# A minibinder interface on dCTP deaminase

The starting design is a 63-residue minibinder that lays two strands and a helix against its target, dCTP deaminase from Methanomicrobiales.

Target sequence: MIISSDEIIERVNSGNLTLEPYSEGSQQPASYDLRAGEDYILKKGECTLVHSMEKVGLPADLAATLMCRSSFGRRGVLIGGGYVDPGFRGNLTLCLVNMGPDDVPLTTGERCVQIIMHEVRDGKVLYDGRYQDSEGSVEARN

Starting design: MKKYKVIVKFEYKNGSADQLAQYLEEEEVGEFEENAKIAFVSWKKHMNKEYTGKLVIKREEIN

Computed backbone of the complex, before any changes:
């Protein structure tokens, strides 16, 4: 079950869910728009590893999926590998793949990728991988 | 002027995929497909090769 804006905000306010820094402008009815942490140029024909401005921390009962905002998708930008495990903490590395005809600029603070929170039934197992508490962009595990 | 729906899939070894569709004029299709091939190579460099599989490109003419 996807959680609503009210529940996202409630969990952020209680410290159960981390989206730091939180932006009201990023809050959508059933998702949150992650912002670029630095300036990037998404070069055509390349996968660019973009770190999120927000530090994300998921409790045991939430997982997340990631989706490019529609304006990027229409320009030929795909997000690869968009799943976040319960217990993950750190800045997210967003793999943005530009297949469009033009380089796409992405400025610090620009909303680029939606994070969608999903309930995990009986969630007790937490993420404990290499990227725990990461800051900045990281390569995929393994 | 012919138009196409072009679907690009980056398939993982477990059978799932990340995908994108574009609606393109005929003259735009070649560049998009070429960029997708180049981008797939770039994507594989950043993703764990154990999980990444293959590139699939399909084009469908729209009348």
């Amino acid at each position: 079950m996807i959680i609503s804006s009210d529940e996202i905000i409630e969990r952020v306010n209680s410290g159960n869910l981390t989206l730091e820094p939180y932006s009201e402008g990023s809050q959508q009815p059933a998702s949150y728009d992650l912002r670029a942490g630095e300036d990037y140029i998404l070069k055509k024909g390349e996968c660019t590893l973009v770190h999120s401005m927000e530090k994300v921390g998921l409790p045991a009962d939430l997982a997340a999926t990631l989706m490019c905002r529609s304006s990027f998708g229409r320009r030929g930008v795909l997000i690869g590998g968009g799943y976040v495990d319960p217990g993950f903490r750190g800045n997210l590395t967003l793999c943005l793949v530009n297949m469009g005809p033009d380089d796409v600029p992405l400025t610090t603070g620009e909303r680029c990728v939606q994070i969608i929170m999903h309930e995990v039934r009986d969630g007790k197992v937490l993420y404990d991988g290499r990227y725990q508490d990461s800051e900045g962009s990281v390569e995929a595990r393994n | 002027m012919k138009k196409y729906k072009v679907i690009v899939k980056f398939e993982y070894k477990n059978g799932s995929a990340d995908q994108l569709a574009q609606y393109l004029e005929e003259e735009e299709v070649g560049e998009f497909e070429e960029n997708a091939k180049i981008a797939f190579v770039s994507w594989k460099k950043h993703m764990n090769k154990e999980y990444t599989g293959k590139l699939v490109i399909k084009r469908e003419e729209i009348n």

All structures and binding outcomes described here come from computation, not experiment.

On the binder's first strand, Val8 and Phe10 rest against target Met99, with Phe10 also reaching Val97. Binder Tyr12 and, on the second strand, Asp18 hydrogen-bond to the backbone of target Gly81. Further along that strand, Leu20 lies against target Gly73, Gly76, Leu78 and Met99.

The binder's helix gathers Phe32, Asn35 and Ala36 around the same methionine, then runs along the target strand bearing Gly45, Glu46, Cys47 and Leu49. Each trial alters the baseline, meaning the best design so far, and is judged against it.

## The helix and its surroundings

Trial 1 puts tyrosine in place of both Glu31 and Phe32 in the binder's helix, and the variant ranks far worse. In the baseline, Glu31 forms a salt bridge with target Lys44 and touches Pro101, while Phe32 leans on target Met99. The variant cannot be placed reliably on the target. Losing the charge or accommodating the new phenolic side chains could be responsible.

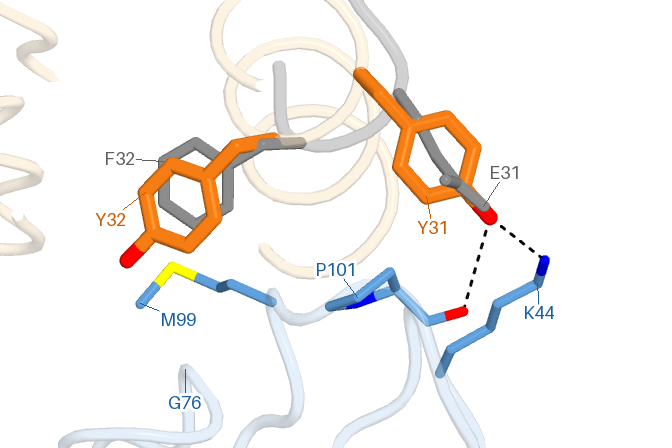
Tyrosine in place of binder Glu31 and Phe32 near target Lys44, Met99 and Pro101, with old side chains gray, new ones orange and target residues blue. Here and below, any dashes link polar atoms that lie close in one sampled model; a bond that most other predictions lack is treated as absent in the text.

With phenylalanine in place of Trp43, further along the helix, trial 2 yields a better predicted binder. Tryptophan touches target Val97; phenylalanine keeps that contact and adds target Cys47, Gly80 and Cys95. The smaller ring appears to settle more fully into this largely nonpolar patch than the broad indole can. Phe43 is carried forward.

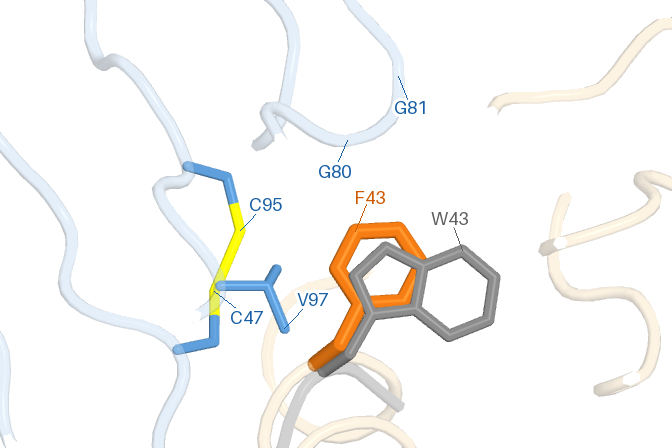
Phenylalanine in place of binder Trp43, with target Cys47, Gly80, Cys95 and Val97.

Leucine in place of Phe32, in trial 3, leaves the ranking about the same. Either side chain rests on target Met99, and binder Leu20 gains a contact with target Val77. An aromatic ring therefore seems dispensable here when leucine supplies the hydrophobic surface. The baseline keeps Phe32.

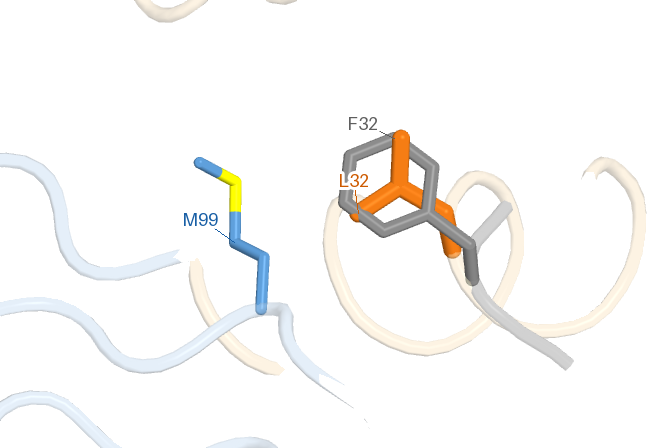
Leucine in place of binder Phe32, beside target Met99.

Trial 4 combines phenylalanine in place of Gln19, on the second strand, with methionine in place of His46, on the helix, and the modelled interface is about level with the baseline. Position 19 only grazes target Leu78 with either residue. Methionine covers target Cys47 and Leu49 as histidine does, and binder Leu20 again picks up target Val77. The added hydrophobicity seems to find little new surface, and neither substitution is kept.

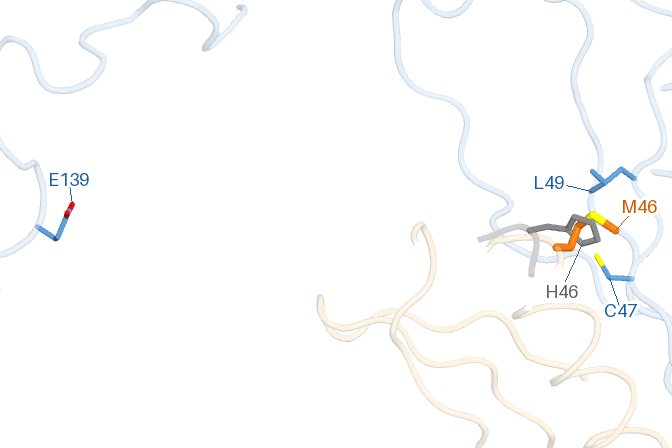
Methionine in place of binder His46, with target Cys47, Leu49 and Glu139.

In trial 5 the helix takes isoleucine in place of Phe32, histidine in place of Asn35 and leucine in place of Ile38, giving a poorer predicted binder. Position 32 shifts from target Met99 to Gly100 and Pro101. His35 preserves the contact with target Met99 and the hydrogen bond to the Gly100 backbone, adding Lys44 and Pro101. Leu38 stays on target Gly45, and binder Ala39 gains target Glu46. Leaving the methionine may be costly for position 32, but no substitution is isolated; additional contacts evidently do not guarantee improvement.

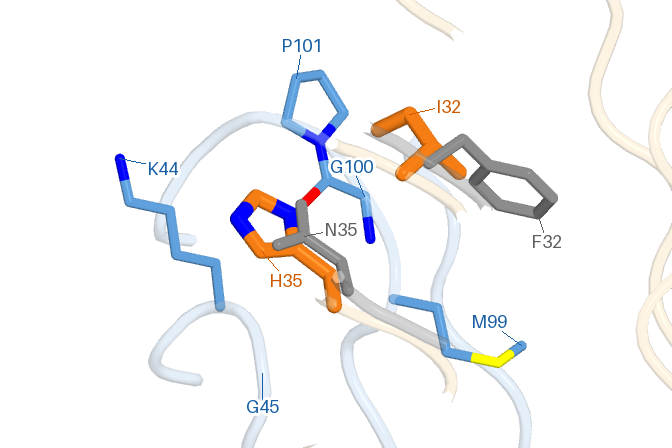
Histidine in place of binder Asn35 and isoleucine in place of Phe32, with target Lys44, Met99, Gly100 and Pro101.

Trial 6 introduces phenylalanine in place of both Leu20 and His46, plus aspartate in place of the loop residue Tyr51. The modelled interface deteriorates sharply, leaving no dependable pose. The baseline has Leu20 between target Gly73, Gly76, Leu78 and Met99, His46 on target Cys47 and Leu49, and Tyr51 on target Gly81. A rigid ring may fit the leucine's site badly, although the other substitutions could contribute.

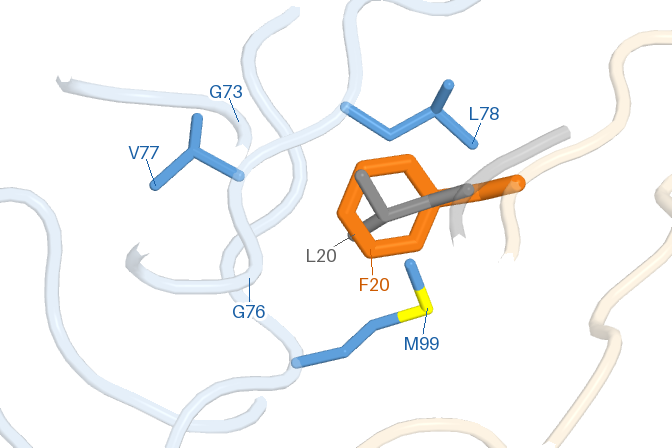
Phenylalanine in place of binder Leu20, with target Gly73, Gly76, Leu78 and Met99.

Asparagine in place of Ser42, the only substitution in trial 7, is expected to hurt binding. From the helix, serine contacts target Glu46 and Cys47 and hydrogen-bonds to the Cys47 backbone. Asparagine retains Glu46 but bonds to the backbone of target Gly45 and loses Cys47. The short hydroxyl probably has the reach this strand requires, whereas the longer amide must turn to another partner.

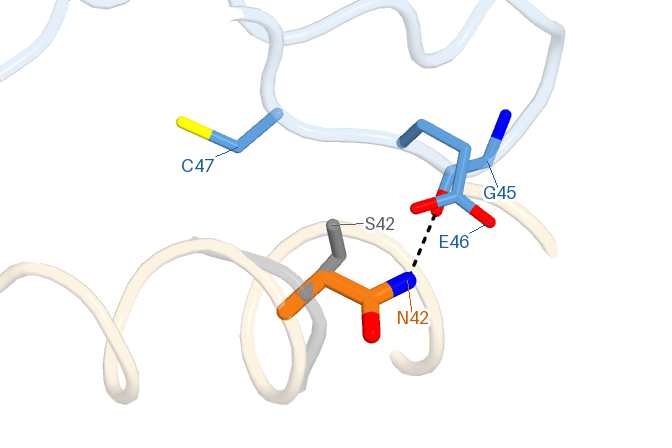
Asparagine in place of binder Ser42, with target Gly45, Glu46 and Cys47.

Trial 8, with glutamate in place of Asn14 and tyrosine in place of Ala39, ranks far worse. Asn14 lies in a loop without lasting target contact, but Ala39 sits directly against target Gly45. No reliable pose emerges for the variant. Because glycine lets a helix approach very closely, lack of room for tyrosine is the likelier explanation.

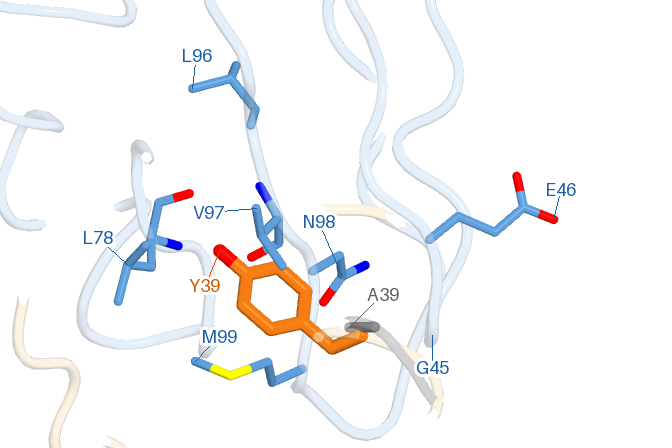
Tyrosine in place of binder Ala39, laid onto the earlier design's pose near target Gly45, Glu46, Val97 and Met99.

In trial 9, lysine in place of Ile38 accompanies aspartate in place of Asn48, and the modelled interface improves. Lysine lies on target Gly45 as isoleucine does, while binder Asn35 gains target Gly45 and binder Ala39 gains target Glu46. Loop position 48, which bonds to target Asn142 in the starting design, has no steady partner immediately before or after this trial. The helix may be seated more closely, but the contacts do not reveal which substitution matters. Both enter the baseline.

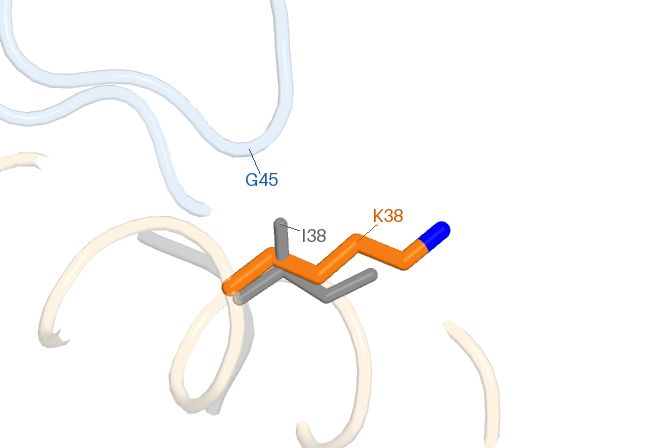
Lysine in place of binder Ile38, beside target Gly45.

## The strands and the adjoining helix face

Trial 10 brings threonine in place of Ile7, leucine in place of Gln22 and valine in place of Thr52, and the design ranks better. Positions 7, on the first strand, and 52, in a loop, make no persistent target contact in either form. On the second strand, Gln22 hydrogen-bonds to the backbone of target Arg74 in this baseline, whereas leucine packs against that residue. Arginine offers nonpolar carbons as well as a charge, which may suit leucine, though indirect effects of the other substitutions remain possible. All three are carried forward.

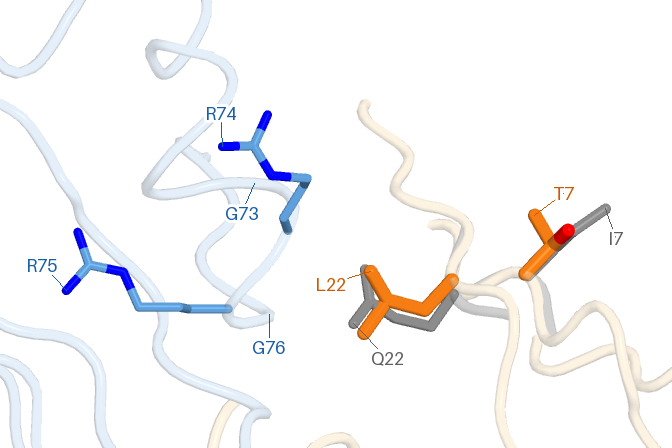
Leucine in place of binder Gln22 and threonine in place of Ile7, with target Gly73, Arg74, Arg75 and Gly76.

Isoleucine in place of Leu22, leucine in place of Phe32 and methionine in place of Lys49 make a poorer predicted binder in trial 11. Where Leu22 rests on target Arg74, isoleucine merely brushes Gly73, Arg74 and Gly76. Leu32 maintains contact with target Met99, and loop position 49 remains without a steady partner. Since Leu32 alone is neutral in trial 3, suspicion falls mainly on isoleucine, whose branch near the backbone may hinder its approach.

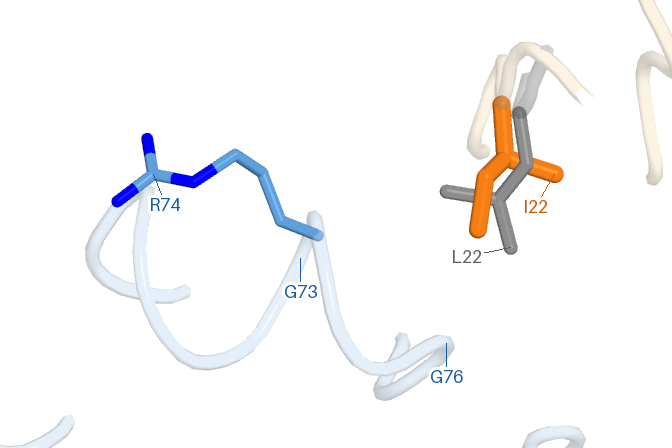
Isoleucine in place of binder Leu22, with target Gly73, Arg74 and Gly76.

Trial 12 sets asparagine in place of Tyr12, proline in place of Ala36 and isoleucine in place of Ala39, a combination expected to hurt greatly. In the baseline, Tyr12 bonds to the backbone of target Gly81 and Ala36 touches target Met99. Ala39 lies against target Gly45 and Glu46, sharing a main-chain hydrogen bond with the glycine. The variant has no trustworthy pose, so explanations are tentative: proline can distort a helix, asparagine lacks tyrosine's reach, and isoleucine may crowd position 39, as proposed for trial 8.

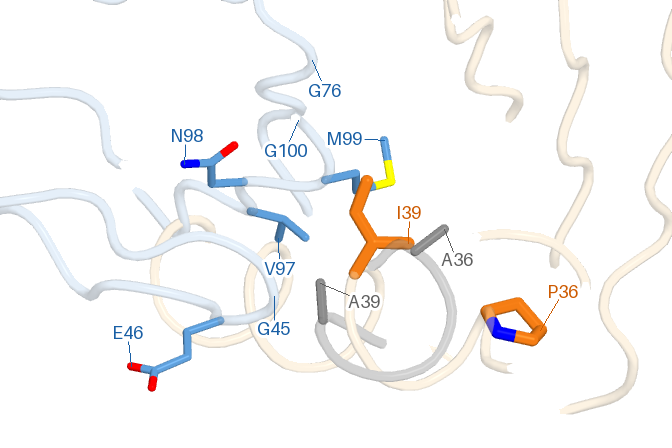
Isoleucine in place of binder Ala39 and proline in place of Ala36, laid onto the earlier design's pose near target Gly45, Glu46 and Met99.

With phenylalanine in place of Glu31 and aspartate in place of Phe32, trial 13 ranks far worse. Position 31 moves from target Pro101 to Met99, and position 32 exchanges packing on Met99 for a hydrogen bond between their backbones. Binder Phe10, Val29 and Asn35 gain target Met99, Pro101 and Lys44, respectively, while binder His46 loses a hydrogen bond it now makes to target Glu139. These scattered changes suggest that the binder shifts, perhaps because a carboxylate is a poor neighbour for methionine.

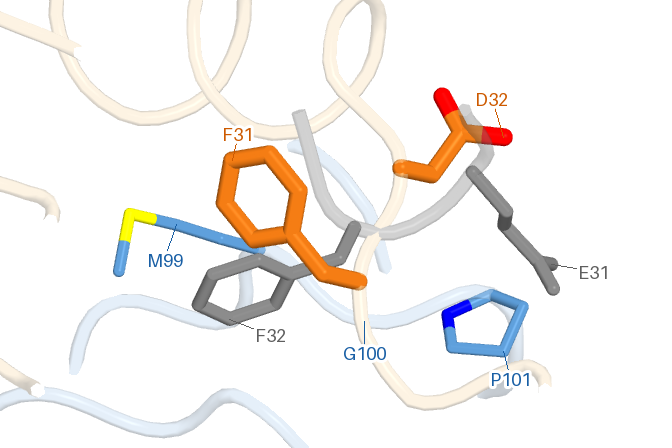
Phenylalanine in place of binder Glu31 and aspartate in place of Phe32, with the old binder laid onto the new pose near target Met99, Gly100 and Pro101.

Trial 14 pairs tryptophan in place of Phe10 with histidine in place of Phe32, and the modelled interface deteriorates severely. Tryptophan meets target Leu78 and Val97, as Phe10 does in this baseline. His32 leaves target Met99 for Pro101, and binder Leu22 loses target Arg74. The larger indole may displace the strands, or the polar histidine may cover the methionine poorly; the trial cannot separate these effects.

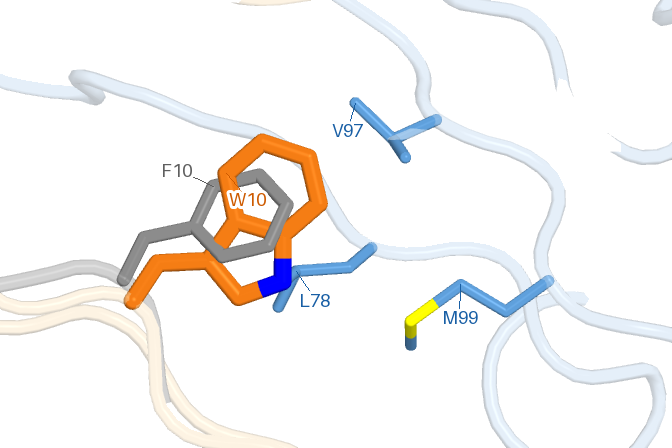
Tryptophan in place of binder Phe10, with target Leu78, Val97 and Met99.

## The target surface from Gly73 to Gly81

In trial 15, histidine in place of Asp18 on the second strand ranks worse. Aspartate touches target Leu78 and hydrogen-bonds to the Gly81 backbone. Histidine preserves both interactions, packs against Gly81 and adds a bond to the backbone of target Leu66. The contacts do not explain the decline, although aspartate's smaller size or negative charge may matter.

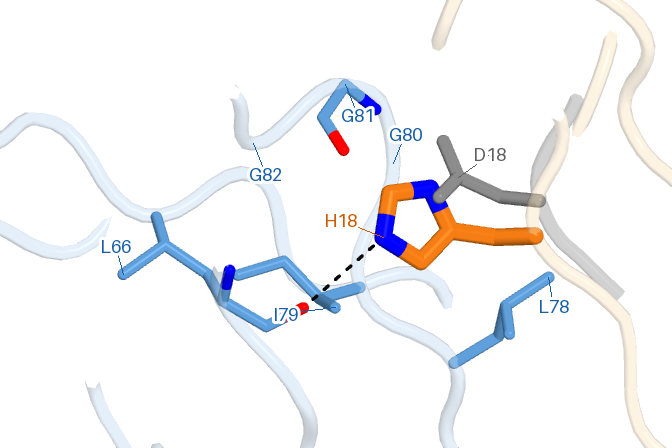
Histidine in place of binder Asp18, with target Leu66, Leu78 and Gly81.

Trial 16 has histidine in place of Leu20, isoleucine in place of Glu31 and methionine in place of Phe32, and gives a much poorer predicted binder. His20 retains target Gly73, Leu78 and Met99 and bonds to the Gly73 backbone, but loses Gly76. Position 31 gives up target Pro101, Met32 stays on target Met99, and binder Tyr51 parts from target Gly81. One plausible reading is that the new hydrogen bond cannot repay the cost of burying a polar ring among hydrophobic side chains.

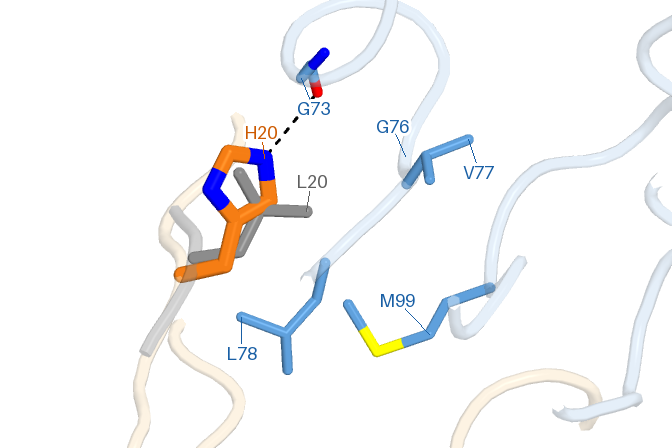
Histidine in place of binder Leu20, with target Gly73, Gly76, Leu78 and Met99.

Arginine in place of Tyr51, in trial 17, is expected neither to help nor to hurt. The loop tyrosine lies against target Gly81, which arginine scarcely reaches. This contact appears to contribute little, and the baseline retains tyrosine.

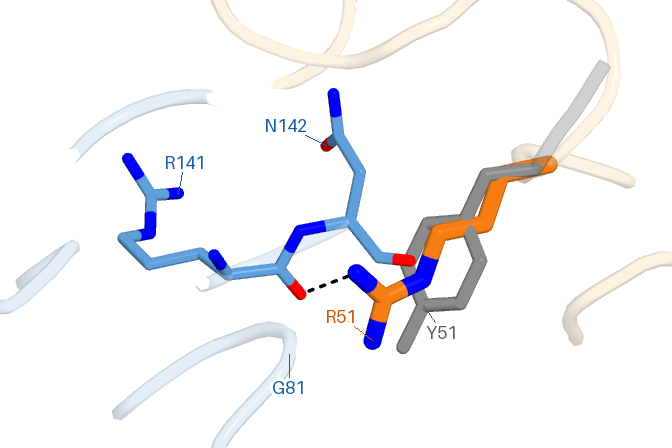
Arginine in place of binder Tyr51, with target Gly81, Arg141 and Asn142.

Trial 18 uses tyrosine in place of Leu22, lysine in place of Ser42 and methionine in place of His46, and ranks far worse. Tyr22 bonds to the backbone of target Arg74 and extends its packing to Arg75 and Gly76. Lys42 forms a salt bridge with target Glu46 but forfeits serine's packing and hydrogen bond at Cys47. Met46 keeps target Cys47 and Leu49 without the bond to Glu139, and binder Glu31 loses target Pro101. Together with trial 7, this suggests that replacing serine accounts for part of the loss.

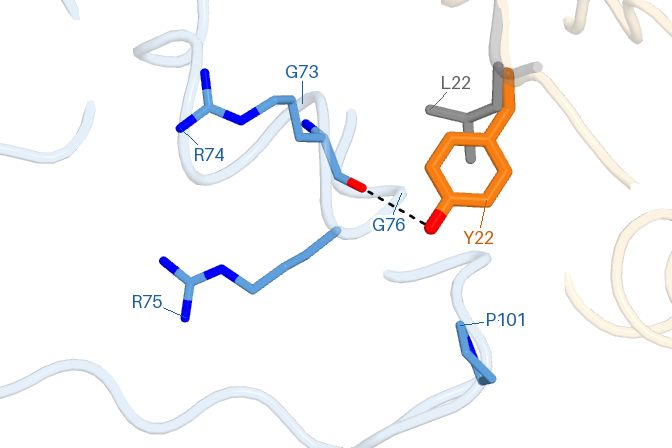
Tyrosine in place of binder Leu22, with target Arg74, Arg75 and Gly76.

With valine in place of Gln19 and tyrosine in place of Leu20, the modelled interface deteriorates in trial 19. Position 19 loses its glancing contact with target Leu78. Tyr20 keeps Leu78 and bonds to the backbone of target Ile79, but abandons Gly73, Gly76 and Met99. Binder Phe10, Leu22 and Tyr51 also lose target Leu78, Arg74 and Gly81, respectively. The ring may push the strands out of position, consistent with the other ring-bearing variants at position 20, although none is tested alone.

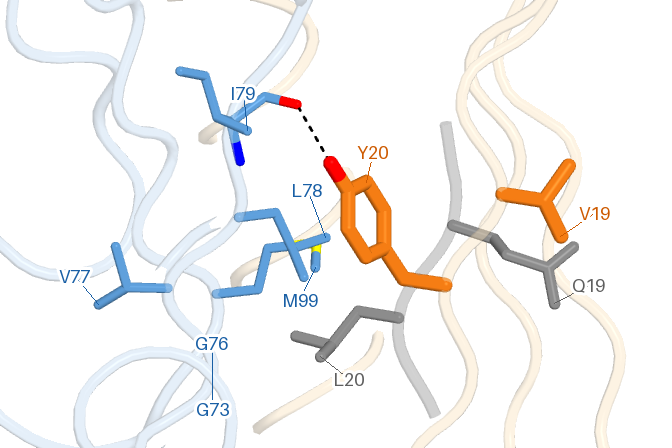
Tyrosine in place of binder Leu20 and valine in place of Gln19, with target Gly73, Gly76, Leu78, Ile79 and Met99.

## The interface as a whole

The best design comes from trial 10. It ranks far better than the start, and its interface is predicted with confidence.

Final design: MKKYKVTVKFEYKNGSADQLALYLEEEEVGEFEENAKKAFVSFKKHMDKEYVGKLVIKREEIN

It carries Thr7, Leu22, Lys38, Phe43, Asp48 and Val52. In its model, binder Asp48 forms a salt bridge with target Arg130, an interaction not steadily present when the aspartate is introduced.

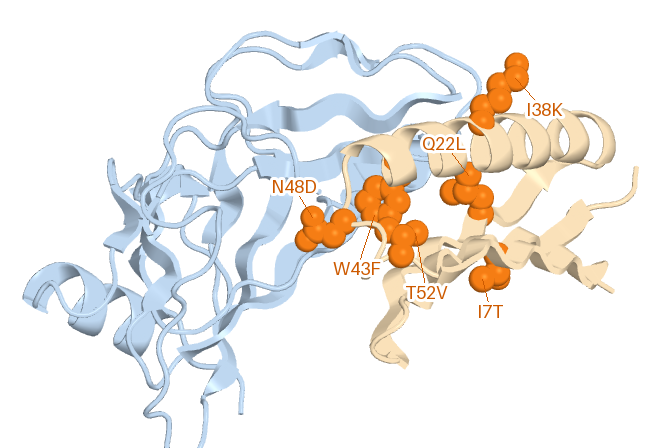
The final complex, with the target pale blue, the binder pale orange and side chains that differ from the start shown as orange spheres.

The predictions favor hydrophobic side chains of carefully matched size. The clearest case is binder Phe43, which outperforms tryptophan at the patch formed by target Cys47, Gly80, Cys95 and Val97. Phenylalanine or leucine at binder position 32 suits target Met99. Evidence from combined substitutions also supports Phe10 against target Leu78 and Val97, Leu20 between target Leu78 and Met99, and Leu22 on target Arg74.

Where the target presents backbone, the models favor close approach and well-placed hydrogen bonds: a small Ala39 at target Gly45, Ser42 at target Cys47 and Asp18 at target Gly81. Binder Tyr12 and Asn35 supply further bonds to the target backbone, though their individual value is untested. Lys38 and Asp48 are favored as a pair, while binder positions 19, 46 and 51 tolerate some change.

The predictions argue against bulk at binder position 39, longer side chains at 42, histidine at 18, rings at 20 and polar groups at 32, with only the findings at 18 and 42 resting on isolated substitutions. On this surface, an extra hydrogen bond or salt bridge is not expected to help when it comes at the expense of a close existing fit.